# Mutations in a minibinder against an Asgard AsnC/Lrp ligand-binding domain

The binder covers one face of a β-sheet and its exposed edge on the target, an AsnC/Lrp transcription regulator ligand-binding domain-containing protein from the Asgard group. Strand 2 of the 79-residue minibinder pairs with that edge through backbone hydrogen bonds, while helix 1 lies across the face. All structures and binding effects described here are predictions from computer-modelled interfaces, not measurements.

Target sequence: MTEKVLAYILMDLELGKTDDVVEALRKIDEATAVAVTTGSYDVVVLLETANLEELYEITVQKIHKIPGIKETQTAVVEKMMRVR

Starting binder sequence: SNKWVPIEVEVDGVTISVEGKEDPVEEVFTAALALWLRKALEEAEEEEDEDALSEEEAYAIYREMTAEFRRKLEKAKAQ

Co-folded model of the target and the binder:
């Protein structure tokens, strides 16, 4: 069975950019859930990718290119490994 | 399940809006709430403000928001 990699991307946004950033995140298939805290510009997105290489690629080529993000932090979640 | 759901929870002036697939939304809600509370507690430690969030208050918010989130998620799954 193929394992998936789960990661949270924590985002600090520029003022007034929340709607645009969330809209951009909706277009990323690997972004399976997004949370926004009202009164804060912080966004948390959950990414599900096939492997760590894909996680890095999506982060650099898609997430980091979204206008309006001041800073991001990535937290990789431990994955369940299957014993054959 | 793959159903895309929107859920918003507000308790004591803290509002968290989530959207996504049913299982991932609970994961991301929990992460967002934990992050918000940790940041608020760190700010309270750095400030000498008597109105700053305490650990006891943070735990109460966590419990109340989580309970309300789960109630709304179960309702959304039933629809």
């Amino acid at each position: 069975m193929t394992e998936k990699v789960l990661a949270y991307i924590l985002m600090d946004l520029e003022l007034g950019k929340t709607d645009d950033v969330v809209e951009a995140l909706r277009k990323i298939d690997e972004a399976t859930a997004v949370a926004v805290t009202t009164g804060s510009y912080d966004v948390v997105v959950l990414l599900e990718t096939a492997n760590l290489e894909e996680l890095y690629e999506i982060t650099v080529q898609k997430i980091h290119k979204i206008p309006g993000i001041k800073e991001t932090q990535t937290a990789v979640v431990e994955k369940m490994m299957r014993v054959r | 399940s793959n159903k895309w759901v929107p859920i918003e929870v507000e308790v004591d002036g803290v509002t968290i809006s989530v959207e996504g697939k049913e299982d991932p939304v609970e994961e991301v809600f929990t992460a967002a709430l934990a992050l918000w509370l940790r940041k608020a507690l760190e700010e309270a430690e750095e400030e000498e403000d008597e109105d700053a969030l305490s650990e006891e208050e943070a735990y109460a918010i966590y419990r109340e928001m989580t309970a309300e989130f789960r109630r709304k998620l179960e309702k959304a799954k039933a629809q």

Each round mutates the best design so far, called the parent, and is judged against it. Mutations are always in the binder, and target residues are identified as such.

## Helix 1 and the face of the sheet

Round 1 introduces A31Y, and predicted affinity rises relative to the parent. Alanine at this helix position contacts only target Y8, whereas tyrosine also reaches target L10 and V44. The ring probably covers hydrophobic surface that a methyl group leaves open. A31Y is carried forward.

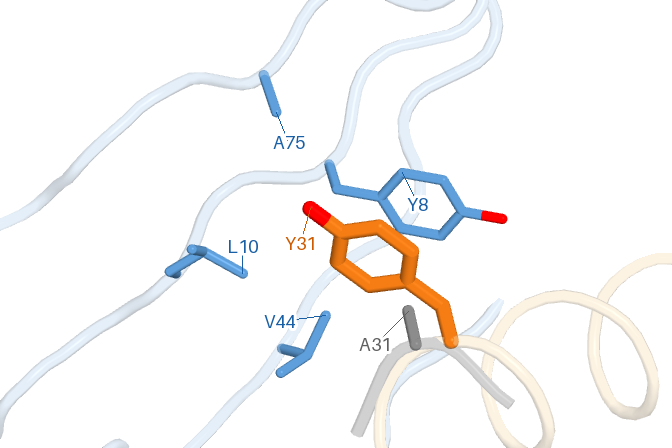
A31Y with target Y8, L10, V44 and A75; in the close-ups, the old side chain is gray, the new one orange and target residues blue. These views use one predicted model apiece and draw its polar contacts as dashes; some don't hold up in repeat predictions, and the text doesn't count them.

Round 2 tests V28E, which is classed as strongly affinity-reducing in the prediction. In the parent, V28 rests among target Y8, A33, V34, A35, V44 and L46. The variant cannot be placed reliably on the target, so its contacts are unknown, but burying a carboxylate in this largely nonpolar patch is likely to be costly. Valine stays.

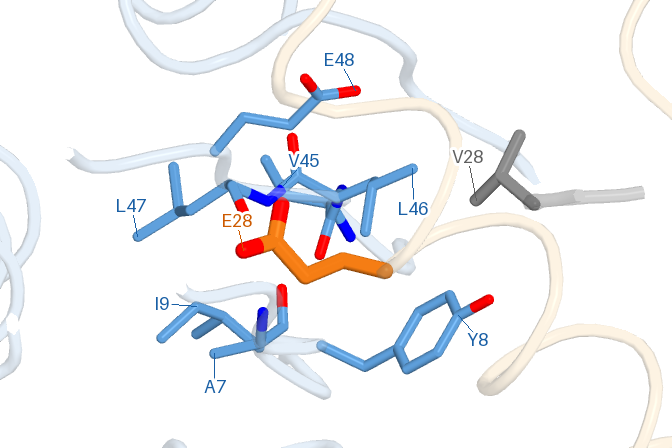
V28E, laid onto the parent's pose, with target A7, Y8, I9, V45, L46, L47 and E48.

In round 3, L35I confers essentially no change in modelled binding. Both isomers lie against target L10, suggesting that this contact tolerates either branching pattern in an aliphatic side chain. The parent keeps leucine.

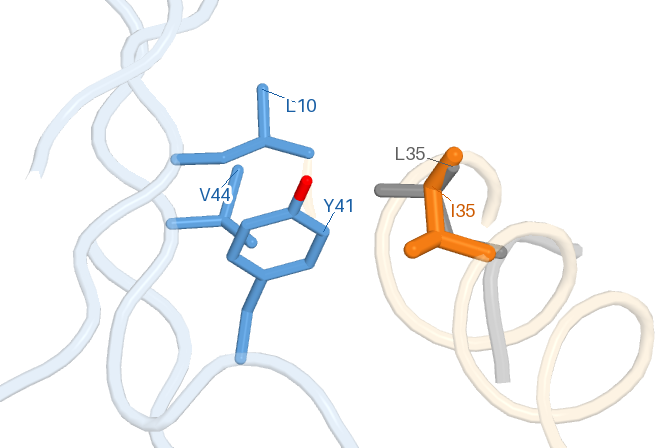
L35I with target L10, Y41 and V44.

## The binder's strands and the edge of the sheet

Round 4 makes E19F, and its predicted effect is to weaken binding. On strand 2, E19 lies against target R26 and forms a salt bridge with it. Phenylalanine preserves the backbone hydrogen bond to target V34 but gives up both interactions with the arginine, which plausibly accounts for the loss. The mutation is dropped.

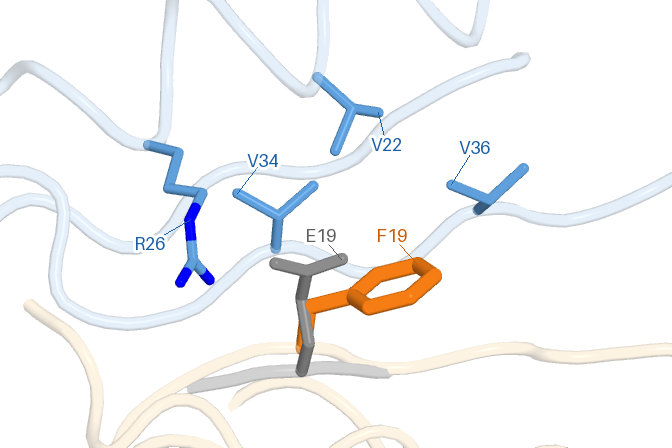
E19F with target V22, R26, V34 and V36.

The round 5 variant, with S17I, E19Y and W36Y, is predicted to be a worse binder than the parent. Positions 17 and 19 keep their backbone bonds to target V36 and V34, but Y19 contacts target V22 in place of R26. In helix 1, Y36 settles against target G39, which tryptophan only grazes. Elsewhere, W4 gains contact with target R26 and V34, and L35 with target Y41. Losing the salt bridge is a plausible cause, as in round 4, although the three effects cannot be separated. None of the mutations is kept.

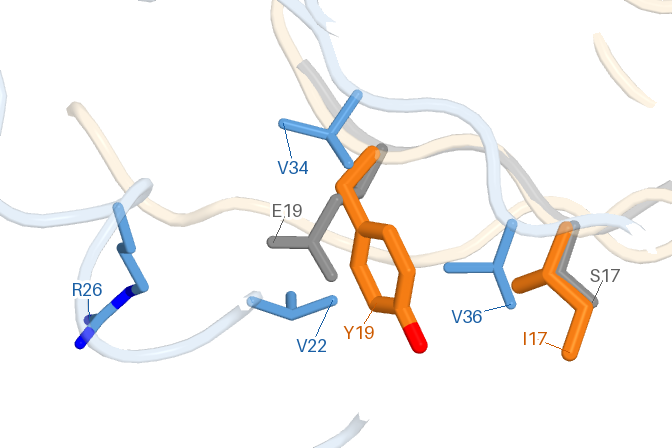
E19Y and S17I with target V22, R26, V34 and V36.

Round 6 examines P6E, and the computed result is a gain in binding over the parent. Neither proline nor glutamate at this strand 1 position makes a persistent contact with the target, so the contacts do not explain the gain. One possibility is that restoring a backbone NH, which proline lacks, steadies the binder's own sheet. P6E joins A31Y in the parent.

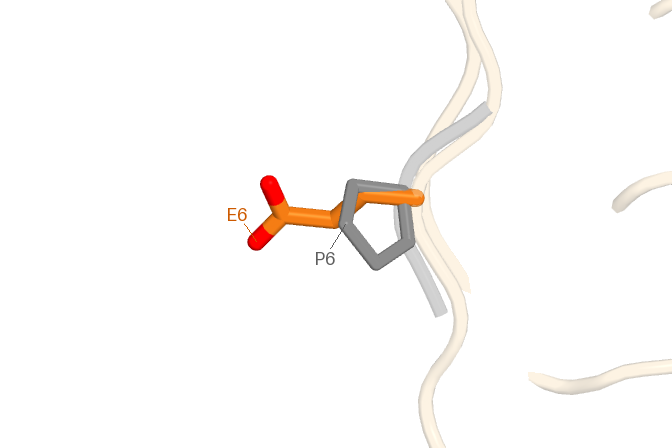
P6E, with no target residue close enough to be drawn.

Round 7 combines G13S, V18I and E19Q, and predicted affinity falls. Loop position 13 still only brushes target T38, and I18 rests on target A35 as valine does. Q19 stays against target R26 but replaces the salt bridge with a hydrogen bond, while that arginine gains a contact with binder W4 and a salt bridge with binder E6. The result is consistent with a preference for negative charge at position 19, though the other mutations may contribute. The parent is unchanged.

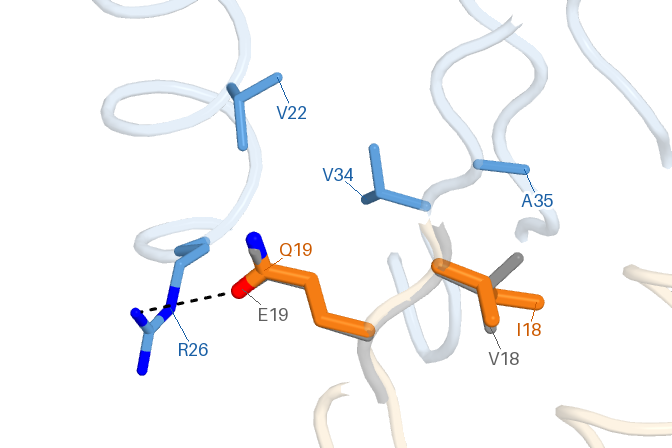
E19Q and V18I with target V22, R26, V34 and A35.

Round 8 tests S17T, which is predicted to be affinity-neutral. Serine and threonine both pair with target V36 through the backbone, an interaction to which the extra methyl group apparently adds nothing. Serine remains.

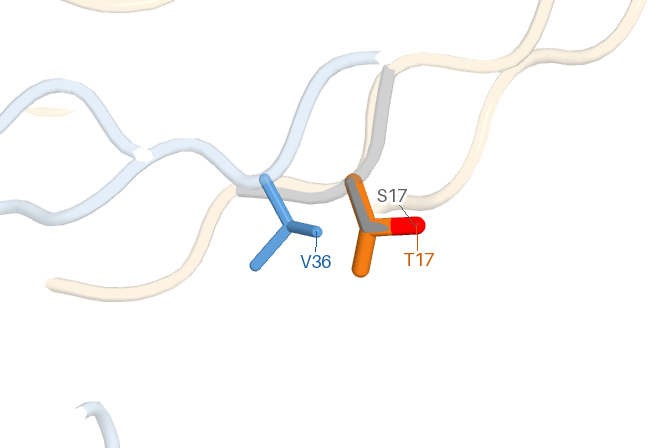
S17T with target V36.

In round 9, G20S confers greatly diminished binding in the model. Glycine in strand 2 only skims target T32 and A33. Serine hydrogen-bonds to the backbone of target T32 and presses against target A33, and other contacts shift. I16 gains target T37 and P24 gains target L46, but E19 no longer lies along target R26, and V28 loses target Y8 and V44. There may be too little room here for a side chain, so that even a small one displaces the binder from more valuable contacts. Glycine is retained.

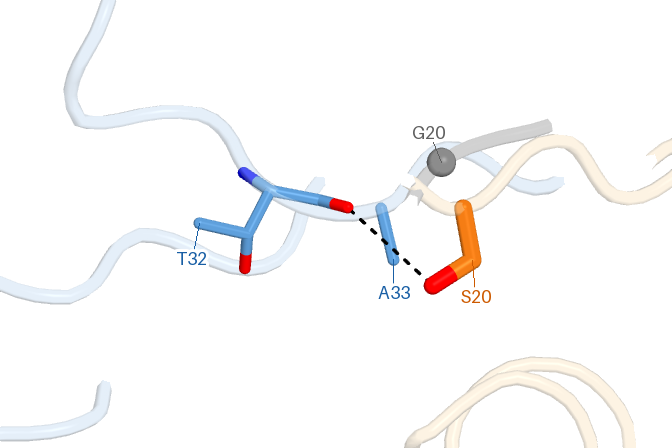
G20S with target T32 and A33.

## Helix 1, strand 2 and their surroundings

Round 10 joins I16A, Y31M and A32L, whose combined effect is to weaken predicted binding. Position 16 remains in marginal contact, and M31 meets the same target residues as tyrosine: Y8, L10 and V44. Where A32 scarcely reaches the target, L32 contacts target A35, V36, T37, D42 and V44. In addition, P24 meets target A33, E27 gains a hydrogen bond to target Y8, and K39 forms a salt bridge with target D42.

Added contacts therefore need not improve a design. Crowding at position 32, loss of the ring at 31 or poorer internal packing at 16 could each be responsible. All three mutations are set aside.

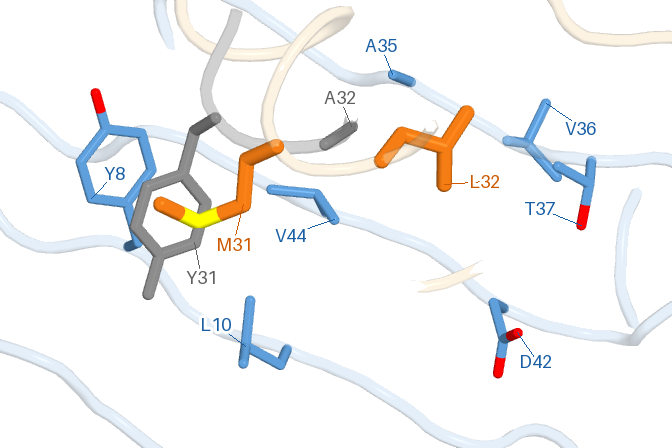
A32L and Y31M with target Y8, L10, A35, V36, T37, D42 and V44.

The round 11 variant, E27R, is predicted to be about as good a binder as the parent. This helix 1 position keeps its backbone hydrogen bond to target Y8, the arginine adds contact with target L46, and I16 closes on target T37. Tolerance of a charge reversal suggests that the sign of the charge matters little here. The mutation is not adopted in this round.

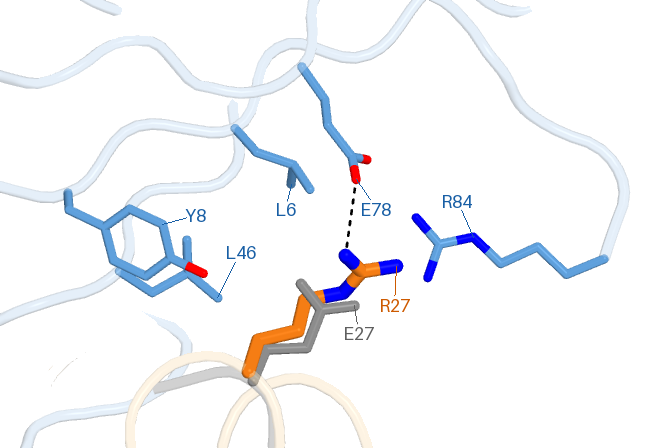
E27R with target L6, Y8, L46, E78 and R84.

Round 12 examines A52V, and the result is parity with the parent in computed binding. The residue lies in a loop where neither side chain makes lasting contact with the target, which fits the lack of effect. Alanine stays.

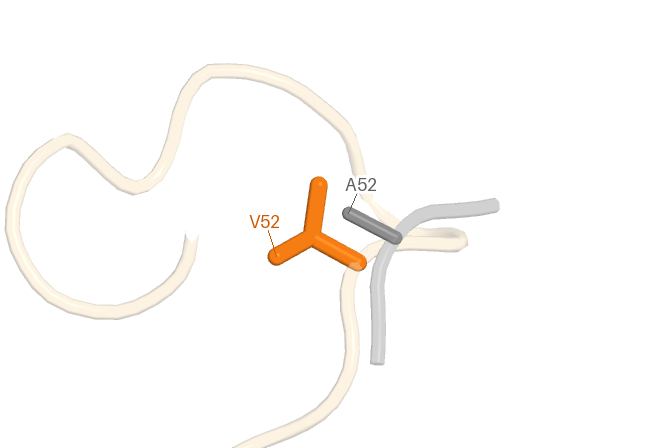
A52V, with no target residue near enough to be drawn.

Round 13 introduces V14E, and predicted affinity stays level. Valine, near the start of strand 2, lightly touches target T38, whereas glutamate hydrogen-bonds to it. Binder K39 also gains contact with target S40, but T15 loses its backbone pairing with target T38. These changes may offset one another, and the parent is retained.

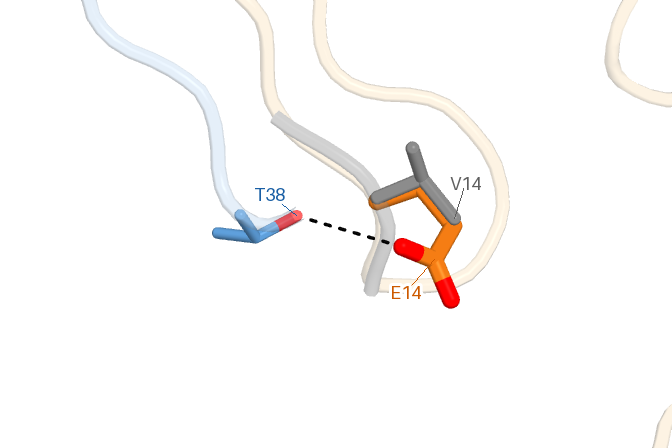
V14E with target T38.

Round 14 tests I16L, which the prediction classes as affinity-reducing. Isoleucine only grazes target A35, V36 and T37, while leucine makes fuller contact with target T37, so the contacts offer no clear explanation. The β-branched isoleucine may better support strand 2 or its packing within the binder. It remains in place.

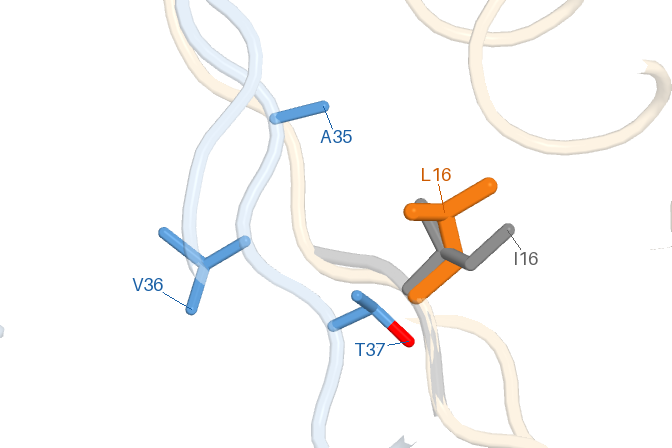
I16L with target A35, V36 and T37.

Round 15 brings together W4I, V18T and E19D, and their expected effect is to weaken binding. In strand 1, I4 loses the light contact that tryptophan makes with target A31 and T32. T18 still rests on target A35 but brings a hydroxyl group to a nonpolar contact. D19 keeps the salt bridge to target R26 without lying along its side chain.

New contacts from I16 to target T37 and from V28 to target V34, with a salt bridge from E27 to target K79, evidently do not compensate. This round cannot assign the loss to any one mutation, and none is carried forward.

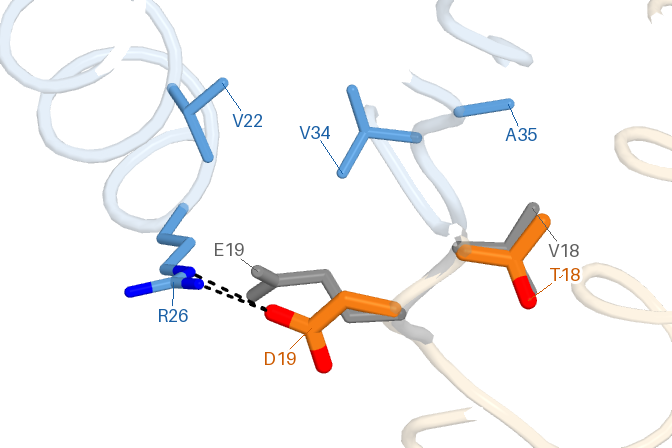
E19D and V18T with target V22, R26, V34 and A35.

In round 16, S17M confers no appreciable change in predicted binding. Methionine keeps the backbone bond to target V36 and adds packing against that residue, while I16 gains target T37. Together with S17T, this suggests that position 17 contributes mainly through its backbone. Serine is again retained.

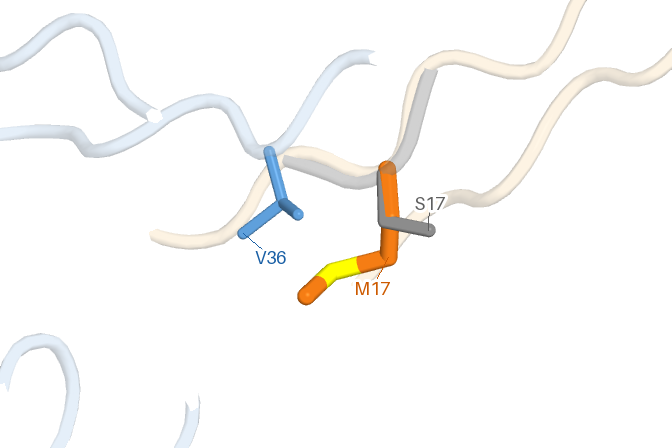
S17M with target V36.

## The loop before helix 1 and the adjoining strand

The round 17 variant, with E22L, P24S and E27R, is predicted to be a better binder than the parent. Loop position 22 has no persistent target contact before or after. S24 preserves proline's packing against target T32 and adds hydrogen bonds to target T32 and E48, polar partners that suit a hydroxyl group. R27 keeps the backbone bond to target Y8 and lies against target L6 and L46, presumably through its aliphatic stem. Elsewhere, I16, K21 and V28 gain packing against target T37, T32 and V34, respectively, while Y31 loses target V44.

Because E27R alone is neutral, the gain probably involves a loop mutation or the combination. The S24 hydrogen bonds are a plausible contributor, but no variant isolates them. All three mutations are carried forward.

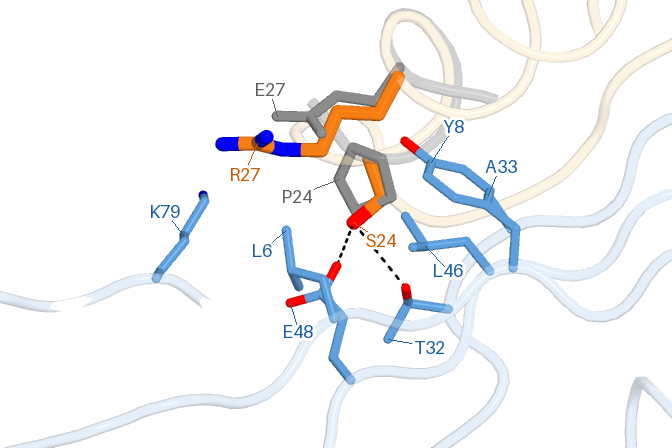
P24S and E27R with target L6, Y8, T32, A33, L46, E48 and K79.

Round 18 examines E19D alone, and the result is a loss of predicted binding relative to the new parent. Aspartate keeps the salt bridge to target R26 and the backbone bond to target V34 but, being a methylene shorter, loses the packing against the arginine. Binder E6 gains a salt bridge to target R26, and Y31 regains target V44. Charge alone thus seems insufficient at position 19, where glutamate's reach also appears to matter. E19 is retained.

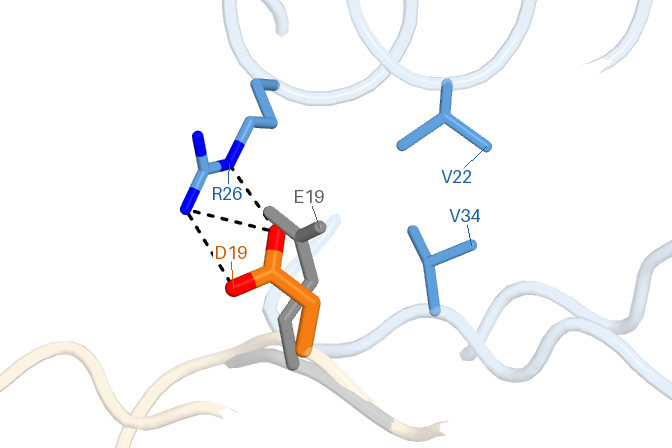
E19D with target V22, R26 and V34.

## The interface as a whole

The best design is the round 17 variant, which carries P6E, E22L, P24S, E27R and A31Y. It is predicted to bind far better than the starting design, and its interface is modelled with confidence.

Final binder sequence: SNKWVEIEVEVDGVTISVEGKLDSVERVFTYALALWLRKALEEAEEEEDEDALSEEEAYAIYREMTAEFRRKLEKAKAQ

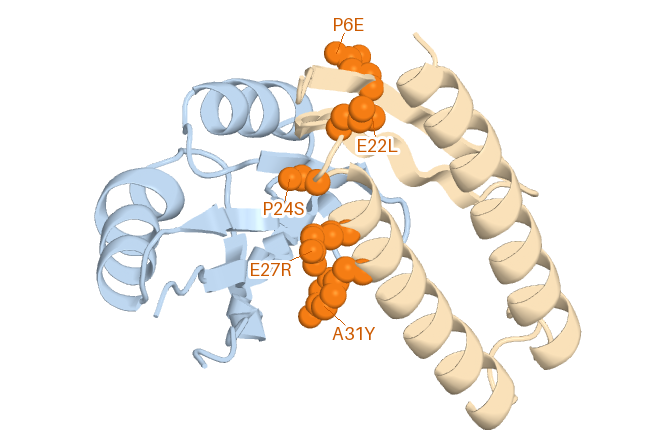
The final complex, with the target in pale blue, the binder in pale orange and side chains that differ from the start as orange spheres.

Along the sheet edge, the predictions favor a strand whose backbone at positions 15, 17, 19 and 21 pairs with target T38, V36, V34 and T32. Within it they favor isoleucine at 16, glycine at 20 and glutamate at 19, which offers target R26 both charge and packing. Position 17 accepts serine, threonine or methionine.

Across the sheet face, they favor a nonpolar valine at 28, a tyrosine at 31 spanning target Y8 and L10, and leucine or isoleucine at 35. Serine at 24, bonding to target T32 and E48, is favored as part of a set with L22 and R27, and glutamate is preferred to proline at 6. They argue most strongly against a carboxylate at 28 or even a small side chain such as serine at 20, and also against shortening or neutralizing E19.